# Design review: a minibinder for a CheY-like receiver domain

The target is the chemotaxis protein CheY, or a CheY-like receiver domain, from Pseudomonadota.

Target sequence: MASPAKALNGLRILVVEDNFLAAEVIRVVLEDNGYTVVGPVGRVDDGVRLAEAEALDGAVLDVNLNGDRCFPIAETLRGRGVPFMFLTGYDSSSIPAELRDTQRLGKPILEQQLIDAIGDLLAG

Starting binder, 64 residues: PFDFDVEGMPPEIMEQMMRLFMRVLRRRRRAPRGGRRRFRNMSEEELYREFMELVRAYYRRAQQ

Structure prediction before any mutation:
């Protein structure tokens, strides 16, 4: 009776989100579903540093980080082959064309939507 | 209890958001991490108010 989710336990997910409460919501959801959260951090430079240094299985990136864009973090992750998805607010039209195929999840985040999106992300 | 009246939000979604908020409160007490001193020092009422503002801002706009 081995749980199928046991292969997902401890998988390391970087979280970059500048709103402290939103970041804690994401952390709680991921941890309750067996993931290990790296971060959360709210700044692009902190996100790049973690994306370069940490062993990661995936990432969840808020597109707008206090007026800065998360795209340098996404570039770093892509170079390492780490899958990632974007969290978007009301309007996702600001995403560059070369990143438009990136998986996206709209705010506000509902728990099952986030978990389903992460599962899809990591399956590929 | 707290006022959860978000115009147009289905009761089932309101219940899910409240359960999530309560989980956040429980997890704050067990594992304060990071450098989020502000988060650790907020009262439950302040956290509830911040959470409701977050929910209201996003849900109302999604309905327009």
């Amino acid at each position: 009776m081995a749980s199928p989710a046991k292969a997902l336990n401890g998988l390391r997910i970087l979280v970059v989100e500048d709103n402290f409460l939103a970041a804690e919501v994401i952390r709680v959801v991921l941890e309750d579903n067996g993931y290990t959260v790296v971060g959360p951090v709210g700044r692009v430079d902190d996100g790049v540093r973690l994306a370069e240094a940490e062993a990661l299985d995936g990432a969840v990136l808020d597109v707008n980080l206090n007026g800065d864009r998360c795209f340098p973090i996404a570039e770093t992750l892509r170079g390492r082959g780490v899958p990632f998805m974007f969290l978007t607010g009301y309007d996702s039209s600001s995403i560059p064309a070369e990143l438009r195929d990136t998986q996206r999840l709209g705010k506000p985040i509902l728990e099952q939507q986030l978990i389903d999106a992460i599962g899809d992300l990591l399956a590929g | 209890p707290f006022d959860f009246d978000v115009e147009g939000m289905p009761p089932e979604i309101m219940e899910q958001m409240m359960r999530l908020f309560m989980r956040v409160l429980r997890r704050r007490r067990r594992a304060p991490r990071g450098g989020r001193r502000r988060f650790r020092n907020m009262s439950e009422e302040e956290l509830y108010r911040e959470f409701m503002e977050l929910v209201r801002a996003y849900y109302r706009r999604a309905q327009q």

The site centers on a target helix bearing hydrophobic Phe20, Leu21, Ala22, Val25, Val28 and Val29, along with charged Glu24, Arg27, Glu31 and Asp32. Beside it lie Asn19, Tyr90 and the stretch from Lys107 to Glu111. The binder faces this surface with three helices and their connecting loops.

All structures here are computed models, and every binding outcome is a prediction drawn from them, not a measurement. Each candidate makes one substitution in the current lead, initially the starting binder, and is compared with it.

## F39V

The binder's Phe39, in helix 2, rests against target Phe20 and Glu24. Shrinking it to valine is predicted to be harmless, with no gain to carry forward. Val39 has no steady target contact, but binder Met17 now meets target Leu110, which may offset the loss.

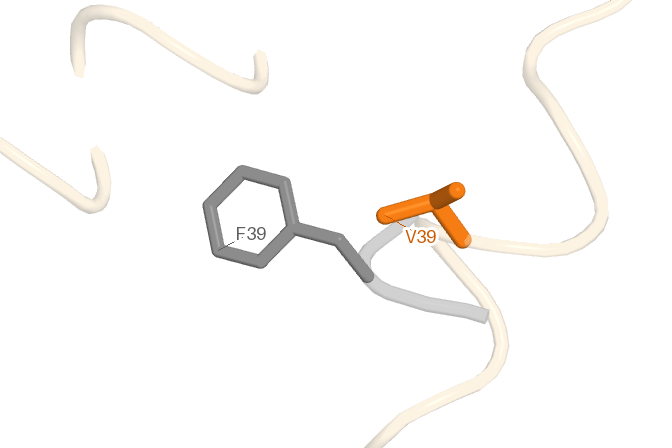
F39V with the old binder laid onto the new pose, the old side chain gray and the new orange; target residues, blue in these close-ups, are too distant to be drawn here. In every panel, a dashed line is a polar contact in that particular model; the text goes by what most predictions agree on, which may be fewer bonds.

## R23Y

In helix 1, binder Arg23 lies against target Val28 and Asp32 and forms salt bridges with Asp32 and Glu111. Tyrosine here is predicted to destabilize the complex and is dropped. The model cannot place this candidate reliably, so its contacts are unknown. A rigid ring may fit poorly where a flexible chain lay.

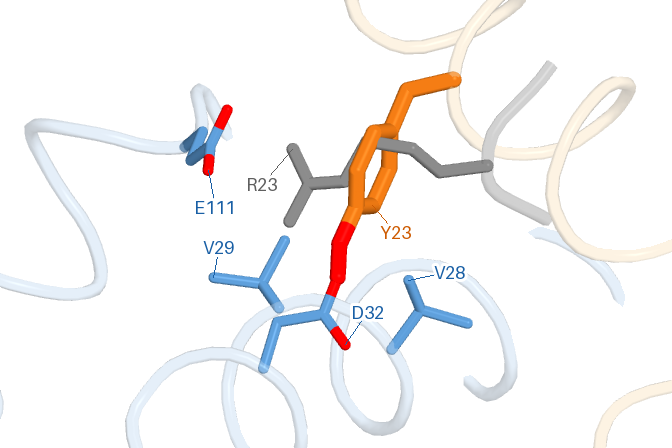
R23Y with target Val28, Val29, Asp32 and Glu111.

## R36I

Binder Arg36, in the loop before helix 2, pairs with target Glu24 but also sits near the like-charged target Arg27. Isoleucine is predicted to be neutral, leaving the current lead in place. Ile36 leans on target Phe20. Losing both an attraction and a repulsion may roughly cancel out.

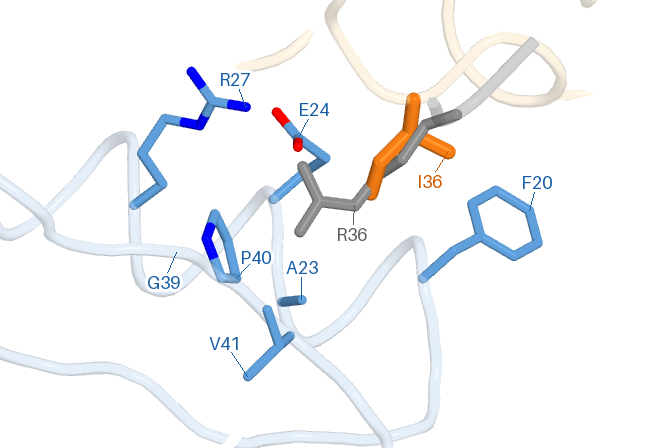
R36I with target Phe20, Glu24 and Arg27.

## R23T

Threonine replaces binder Arg23, which touches target Val28 and bridges to Asp32 and Glu111. The substitution is predicted to be harmful and is not kept. Again the binder's placement is uncertain. Threonine is probably too short to span this part of the site, and its branched side chain is a poor helix former.

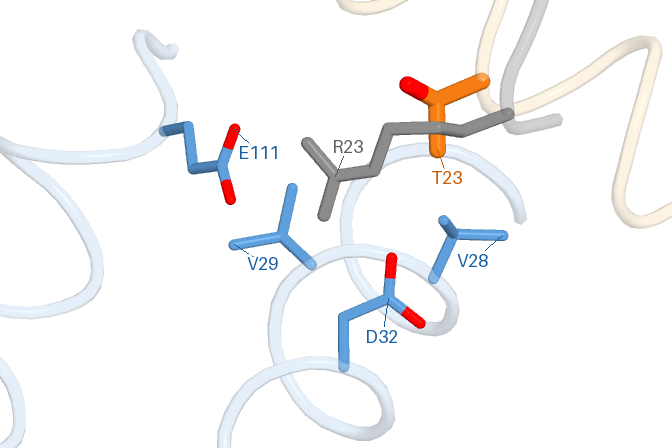
R23T with target Val28, Val29, Asp32 and Glu111.

## R36S

Serine replaces binder Arg36, the loop residue that pairs with target Glu24 close to target Arg27. This is predicted to stabilize the complex greatly, and the candidate becomes the current lead.

Ser36 only grazes target Phe20 and Glu24, but binder Leu20 gains contact with target Val29, and binder Phe39 with target Leu21. Charge removal alone is an unlikely explanation, since isoleucine also removes it. A small polar residue may let the loop settle and the neighboring hydrophobic side chains seat more closely.

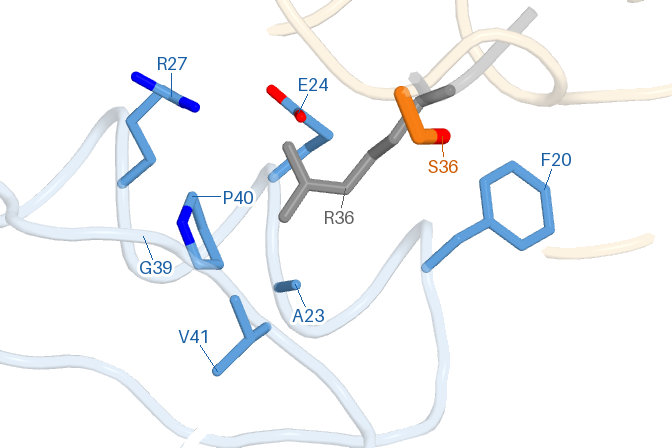
R36S with target Phe20, Glu24 and Arg27.

## F39V with Ser36 present

Binder Phe39 now covers target Leu21 as well as Phe20 and Glu24. In this setting valine is predicted to be harmful, so phenylalanine stays.

Val39 keeps Phe20 and Glu24 but misses Leu21. Binder Leu20, Val24 and Leu47 lose target Val29, Val28 and Phe20, respectively, while binder Gln16 and Met17 pick up target Leu110 and Pro108. The ring seems to matter more once it supports closer packing, so tolerance in one background need not transfer to another.

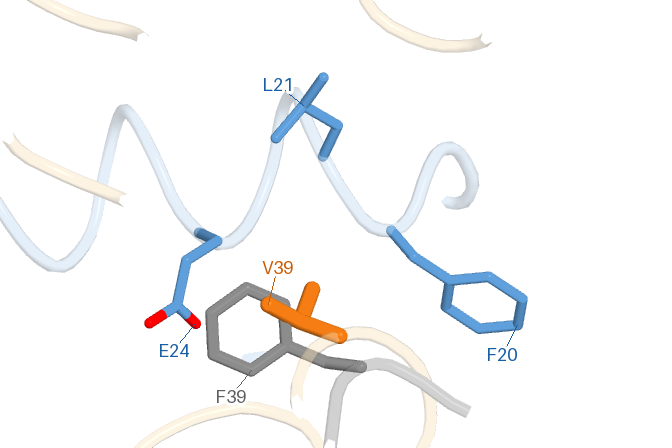
F39V in the Ser36 binder, with target Phe20, Leu21 and Glu24.

## R61K

Late in helix 3, binder Arg61 lies against target Tyr90. The prediction for lysine is no real change, and the current lead stands. Lys61 only brushes the ring, suggesting that this peripheral contact contributes little.

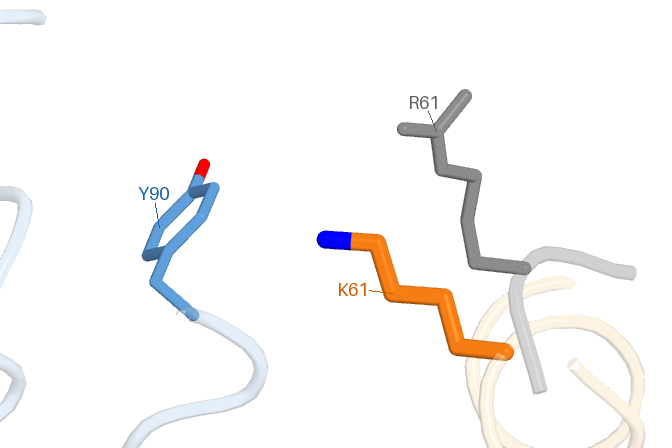
R61K with target Tyr90.

## E50N

Binder Glu50, in helix 3, makes only glancing contact with target Phe20 and Leu21. Asparagine is predicted to be harmless but is not adopted. Asn50 settles against Phe20, though a small polar group probably buries too little of that ring to matter.

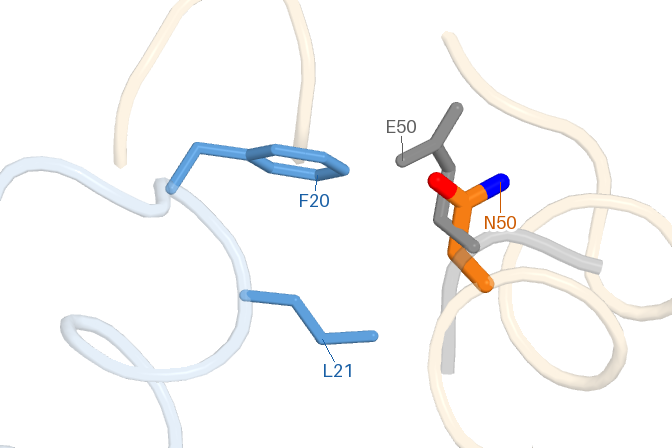
E50N with target Phe20 and Leu21.

## Y58F

The binder's Tyr58, in helix 3, hydrogen-bonds to target Lys107 and rests on Lys107 and Pro108. Removing its hydroxyl is predicted to make little difference, and the current lead is unchanged. Phe58 retains only Pro108, so the hydrogen bond appears to be worth little.

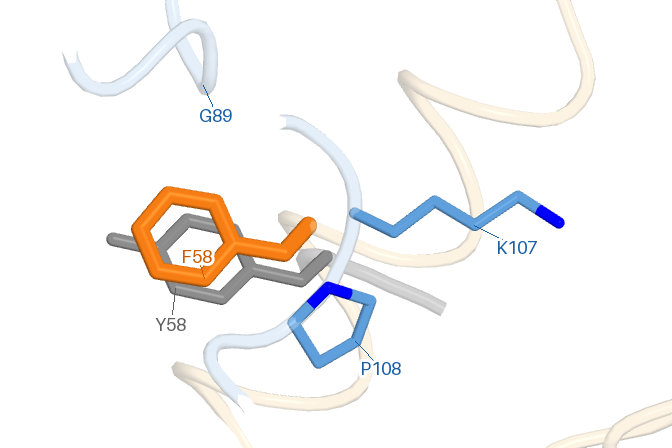
Y58F with target Gly89, Lys107 and Pro108.

## G34R

Binder Gly34, in the loop after helix 1, has no lasting contact with the target. Arginine here is predicted to be helpful and joins Ser36 in the current lead. Arg34 forms a salt bridge with target Glu31. It also approaches target Arg27, but the new attraction apparently outweighs that repulsion.

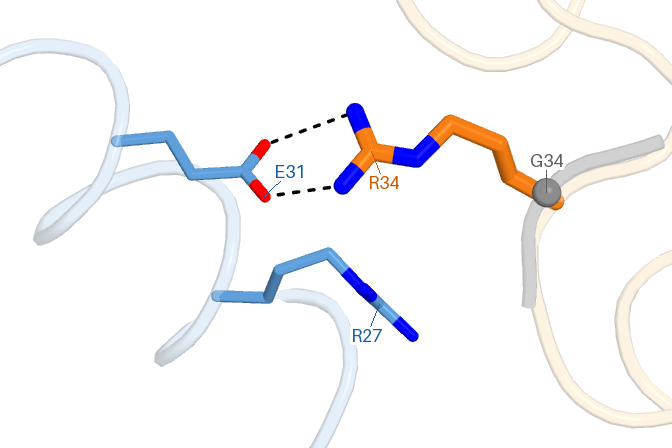
G34R with target Arg27 and Glu31.

## G35Y

The adjacent binder Gly35 just skims target Glu24 and Arg27. Introducing tyrosine is predicted to destabilize the complex, and glycine is retained. Tyr35 presses on Glu24, while binder Glu50 loses contact with target Phe20. The loop may need glycine's small size or backbone freedom at this point.

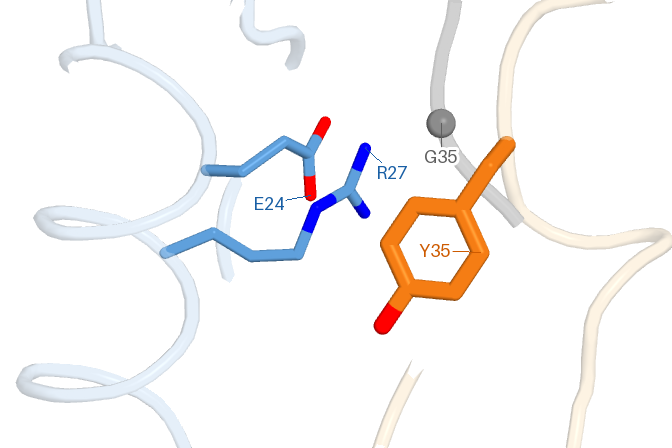
G35Y with target Glu24 and Arg27.

## L54K

In helix 3, binder Leu54 sits on target Ala22. Lysine is predicted to be harmless, without displacing the current lead. Lys54 leaves Ala22 and lightly touches target Asn19, while binder Glu50 gains target Leu21. The flexible chain can probably turn toward solvent at little cost.

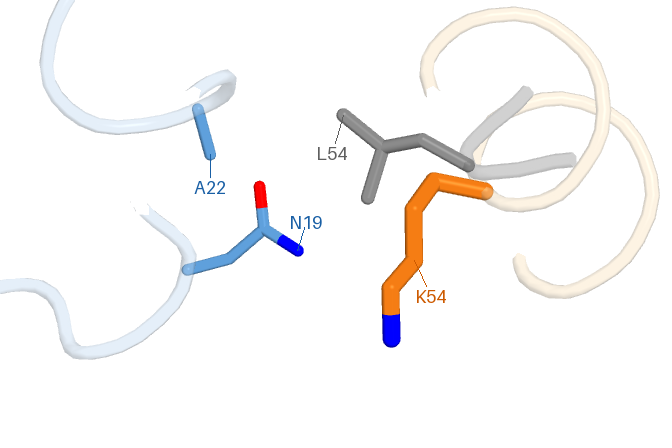
L54K with target Asn19 and Ala22.

## R60Y

Binder Arg60, also in helix 3, makes no consistent target contact. A tyrosine is predicted to have a neutral effect and is not carried forward. Tyr60 does not engage the target either, as expected for a position outside the interface.

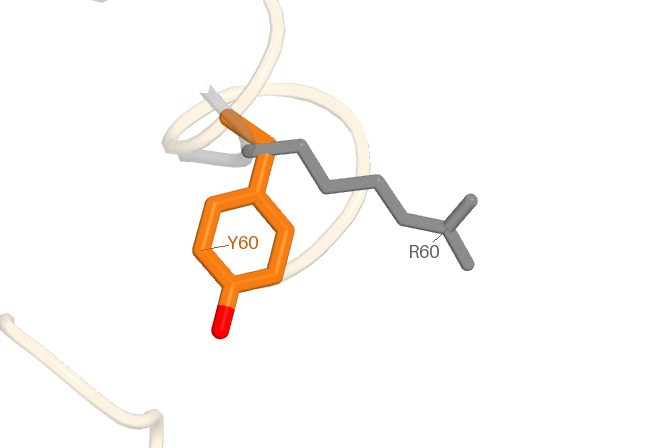
R60Y, with no target residue close enough to be drawn.

## L54F

Phenylalanine replaces binder Leu54, the residue resting on target Ala22. The prediction is that this is harmful, so leucine remains. Phe54 still touches Ala22, and binder Arg23 gains target Val28, so the contacts do not explain the result. A rigid ring may be harder to accommodate than leucine or lysine.

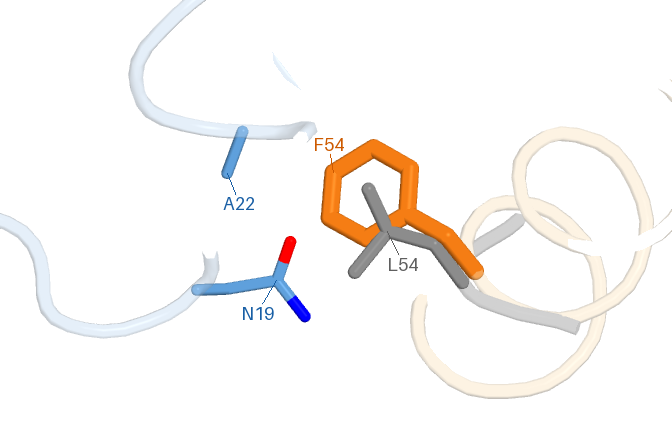
L54F with target Asn19 and Ala22.

## G35K

Lysine takes the place of binder Gly35, which lies just within reach of target Glu24 and Arg27. It is predicted to destabilize the complex severely and is discarded.

Lys35 lies against Glu24 and forms a salt bridge with it, but comes close to target Arg27. Although binder Arg23 gains target Val28, binder Arg34 loses its bridge to Glu31, Phe39 loses Leu21, and Glu50 loses Phe20. As with tyrosine, a large side chain probably distorts the loop, and here charge repulsion may add to the cost.

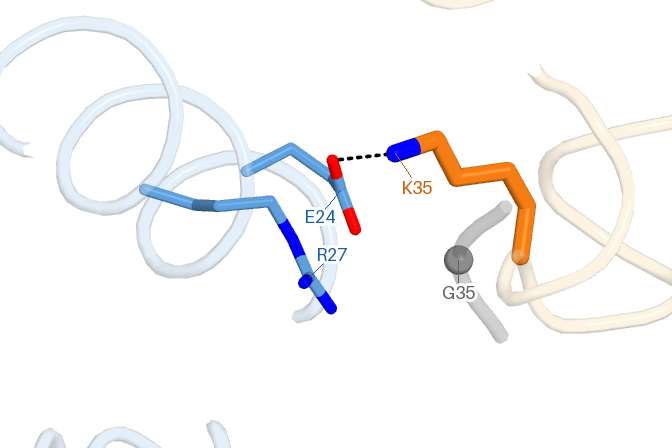
G35K with target Glu24 and Arg27.

## Y58E

Glutamate replaces binder Tyr58, which hydrogen-bonds to target Lys107 and contacts both it and Pro108. The substitution is predicted to stabilize the complex and enters the current lead alongside Arg34 and Ser36.

Glu58 keeps both neighbors and forms a salt bridge with Lys107. Elsewhere, binder Arg34 comes to rest against target Arg27, and binder Glu50 leaves target Phe20. Since phenylalanine changes little here, the benefit probably comes from the complementary charge.

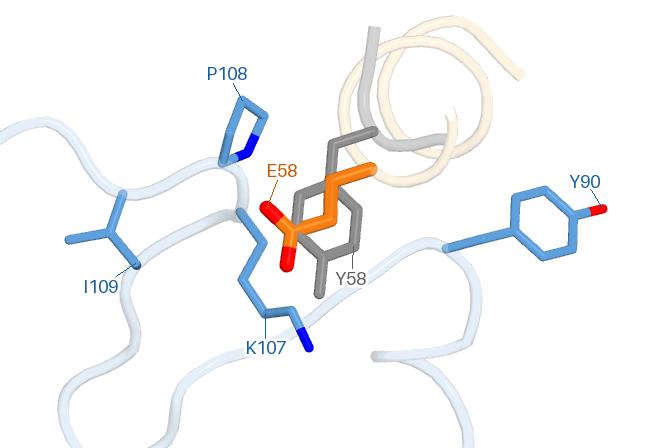
Y58E with target Tyr90, Lys107, Pro108 and Ile109.

## R23M

In the current lead, binder Arg23 forms salt bridges with target Asp32 and Glu111. Methionine is predicted to be harmless, though it offers no gain and is not kept.

Met23 lies against target Val29 and Glu111, and binder Ser36 gains a backbone hydrogen bond to target Glu24. Binder Leu20 loses Val29, binder Arg27 its bridge to Glu31, and binder Arg34 its packing against target Arg27. Length and flexibility, which tyrosine and threonine do not combine, may matter more than charge, although those two were tried in the starting binder.

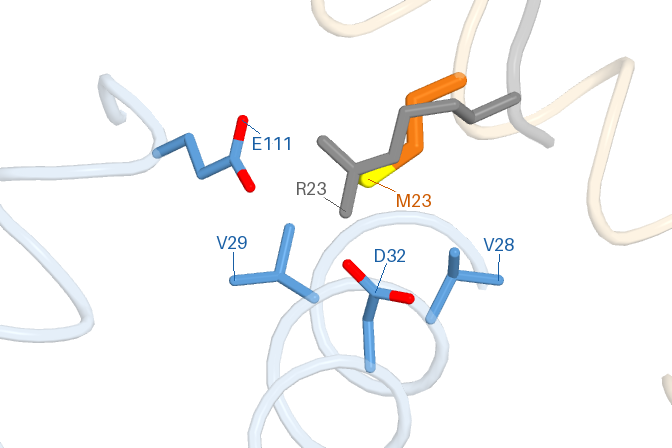
R23M with target Val28, Val29, Asp32 and Glu111.

## R27T

The binder's own Arg27, in helix 1, covers target Val28 and pairs with Glu31 and Asp32. Threonine is predicted to leave stability about the same, so the current lead holds. Thr27 keeps only the Val28 contact. The salt bridges may be dispensable because binder Arg23 and Arg34 can serve the same acidic residues.

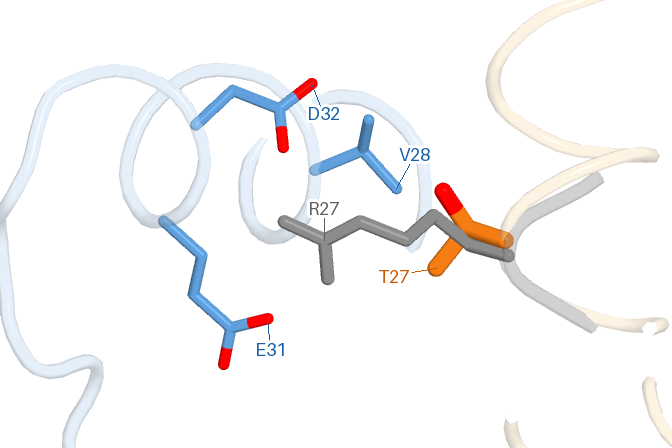
R27T with target Val28, Glu31 and Asp32.

## The resulting design

The best design carries G34R, R36S and Y58E. Its interface is modeled with confidence, and it is predicted to form a far more stable complex than the starting binder.

Final sequence: PFDFDVEGMPPEIMEQMMRLFMRVLRRRRRAPRRGSRRFRNMSEEELYREFMELVRAEYRRAQQ

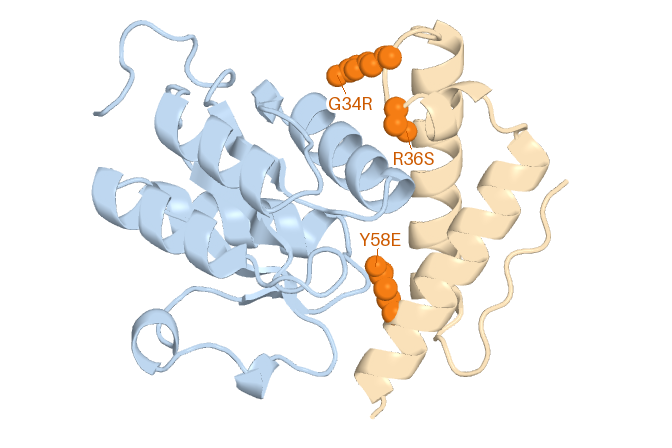
The whole final complex, with the target pale blue, the binder pale orange and the side chains that differ from the start as orange spheres.

## What this target wants from a binder

The predictions favor hydrophobic coverage of the target's exposed helix. Binder Phe39, Met42, Leu47 and Phe51 cover the area around target Phe20 and Leu21, while binder Leu20 and Val24 meet target Val25, Val28 and Val29. Binder Ile13 and Met17 contact target Leu110. Of these binder positions only 39 is tested, and it prefers phenylalanine to valine once Ser36 is present.

At the edges, the models favor arginine at binder position 34 for target Glu31 and glutamate at 58 for target Lys107. The binder loop does best with glycine at 35 and small, polar serine at 36, while position 23 appears to need a long, flexible side chain. Binder positions 27, 50, 60 and 61 tolerate the substitutions tried.

The predictions argue against tyrosine or threonine at binder position 23, large side chains at 35 and phenylalanine at 54. They also discourage reaching for target Glu24 with a positive loop residue, since target Arg27 is close by and the neighboring hydrophobic packing appears to be worth more than that salt bridge.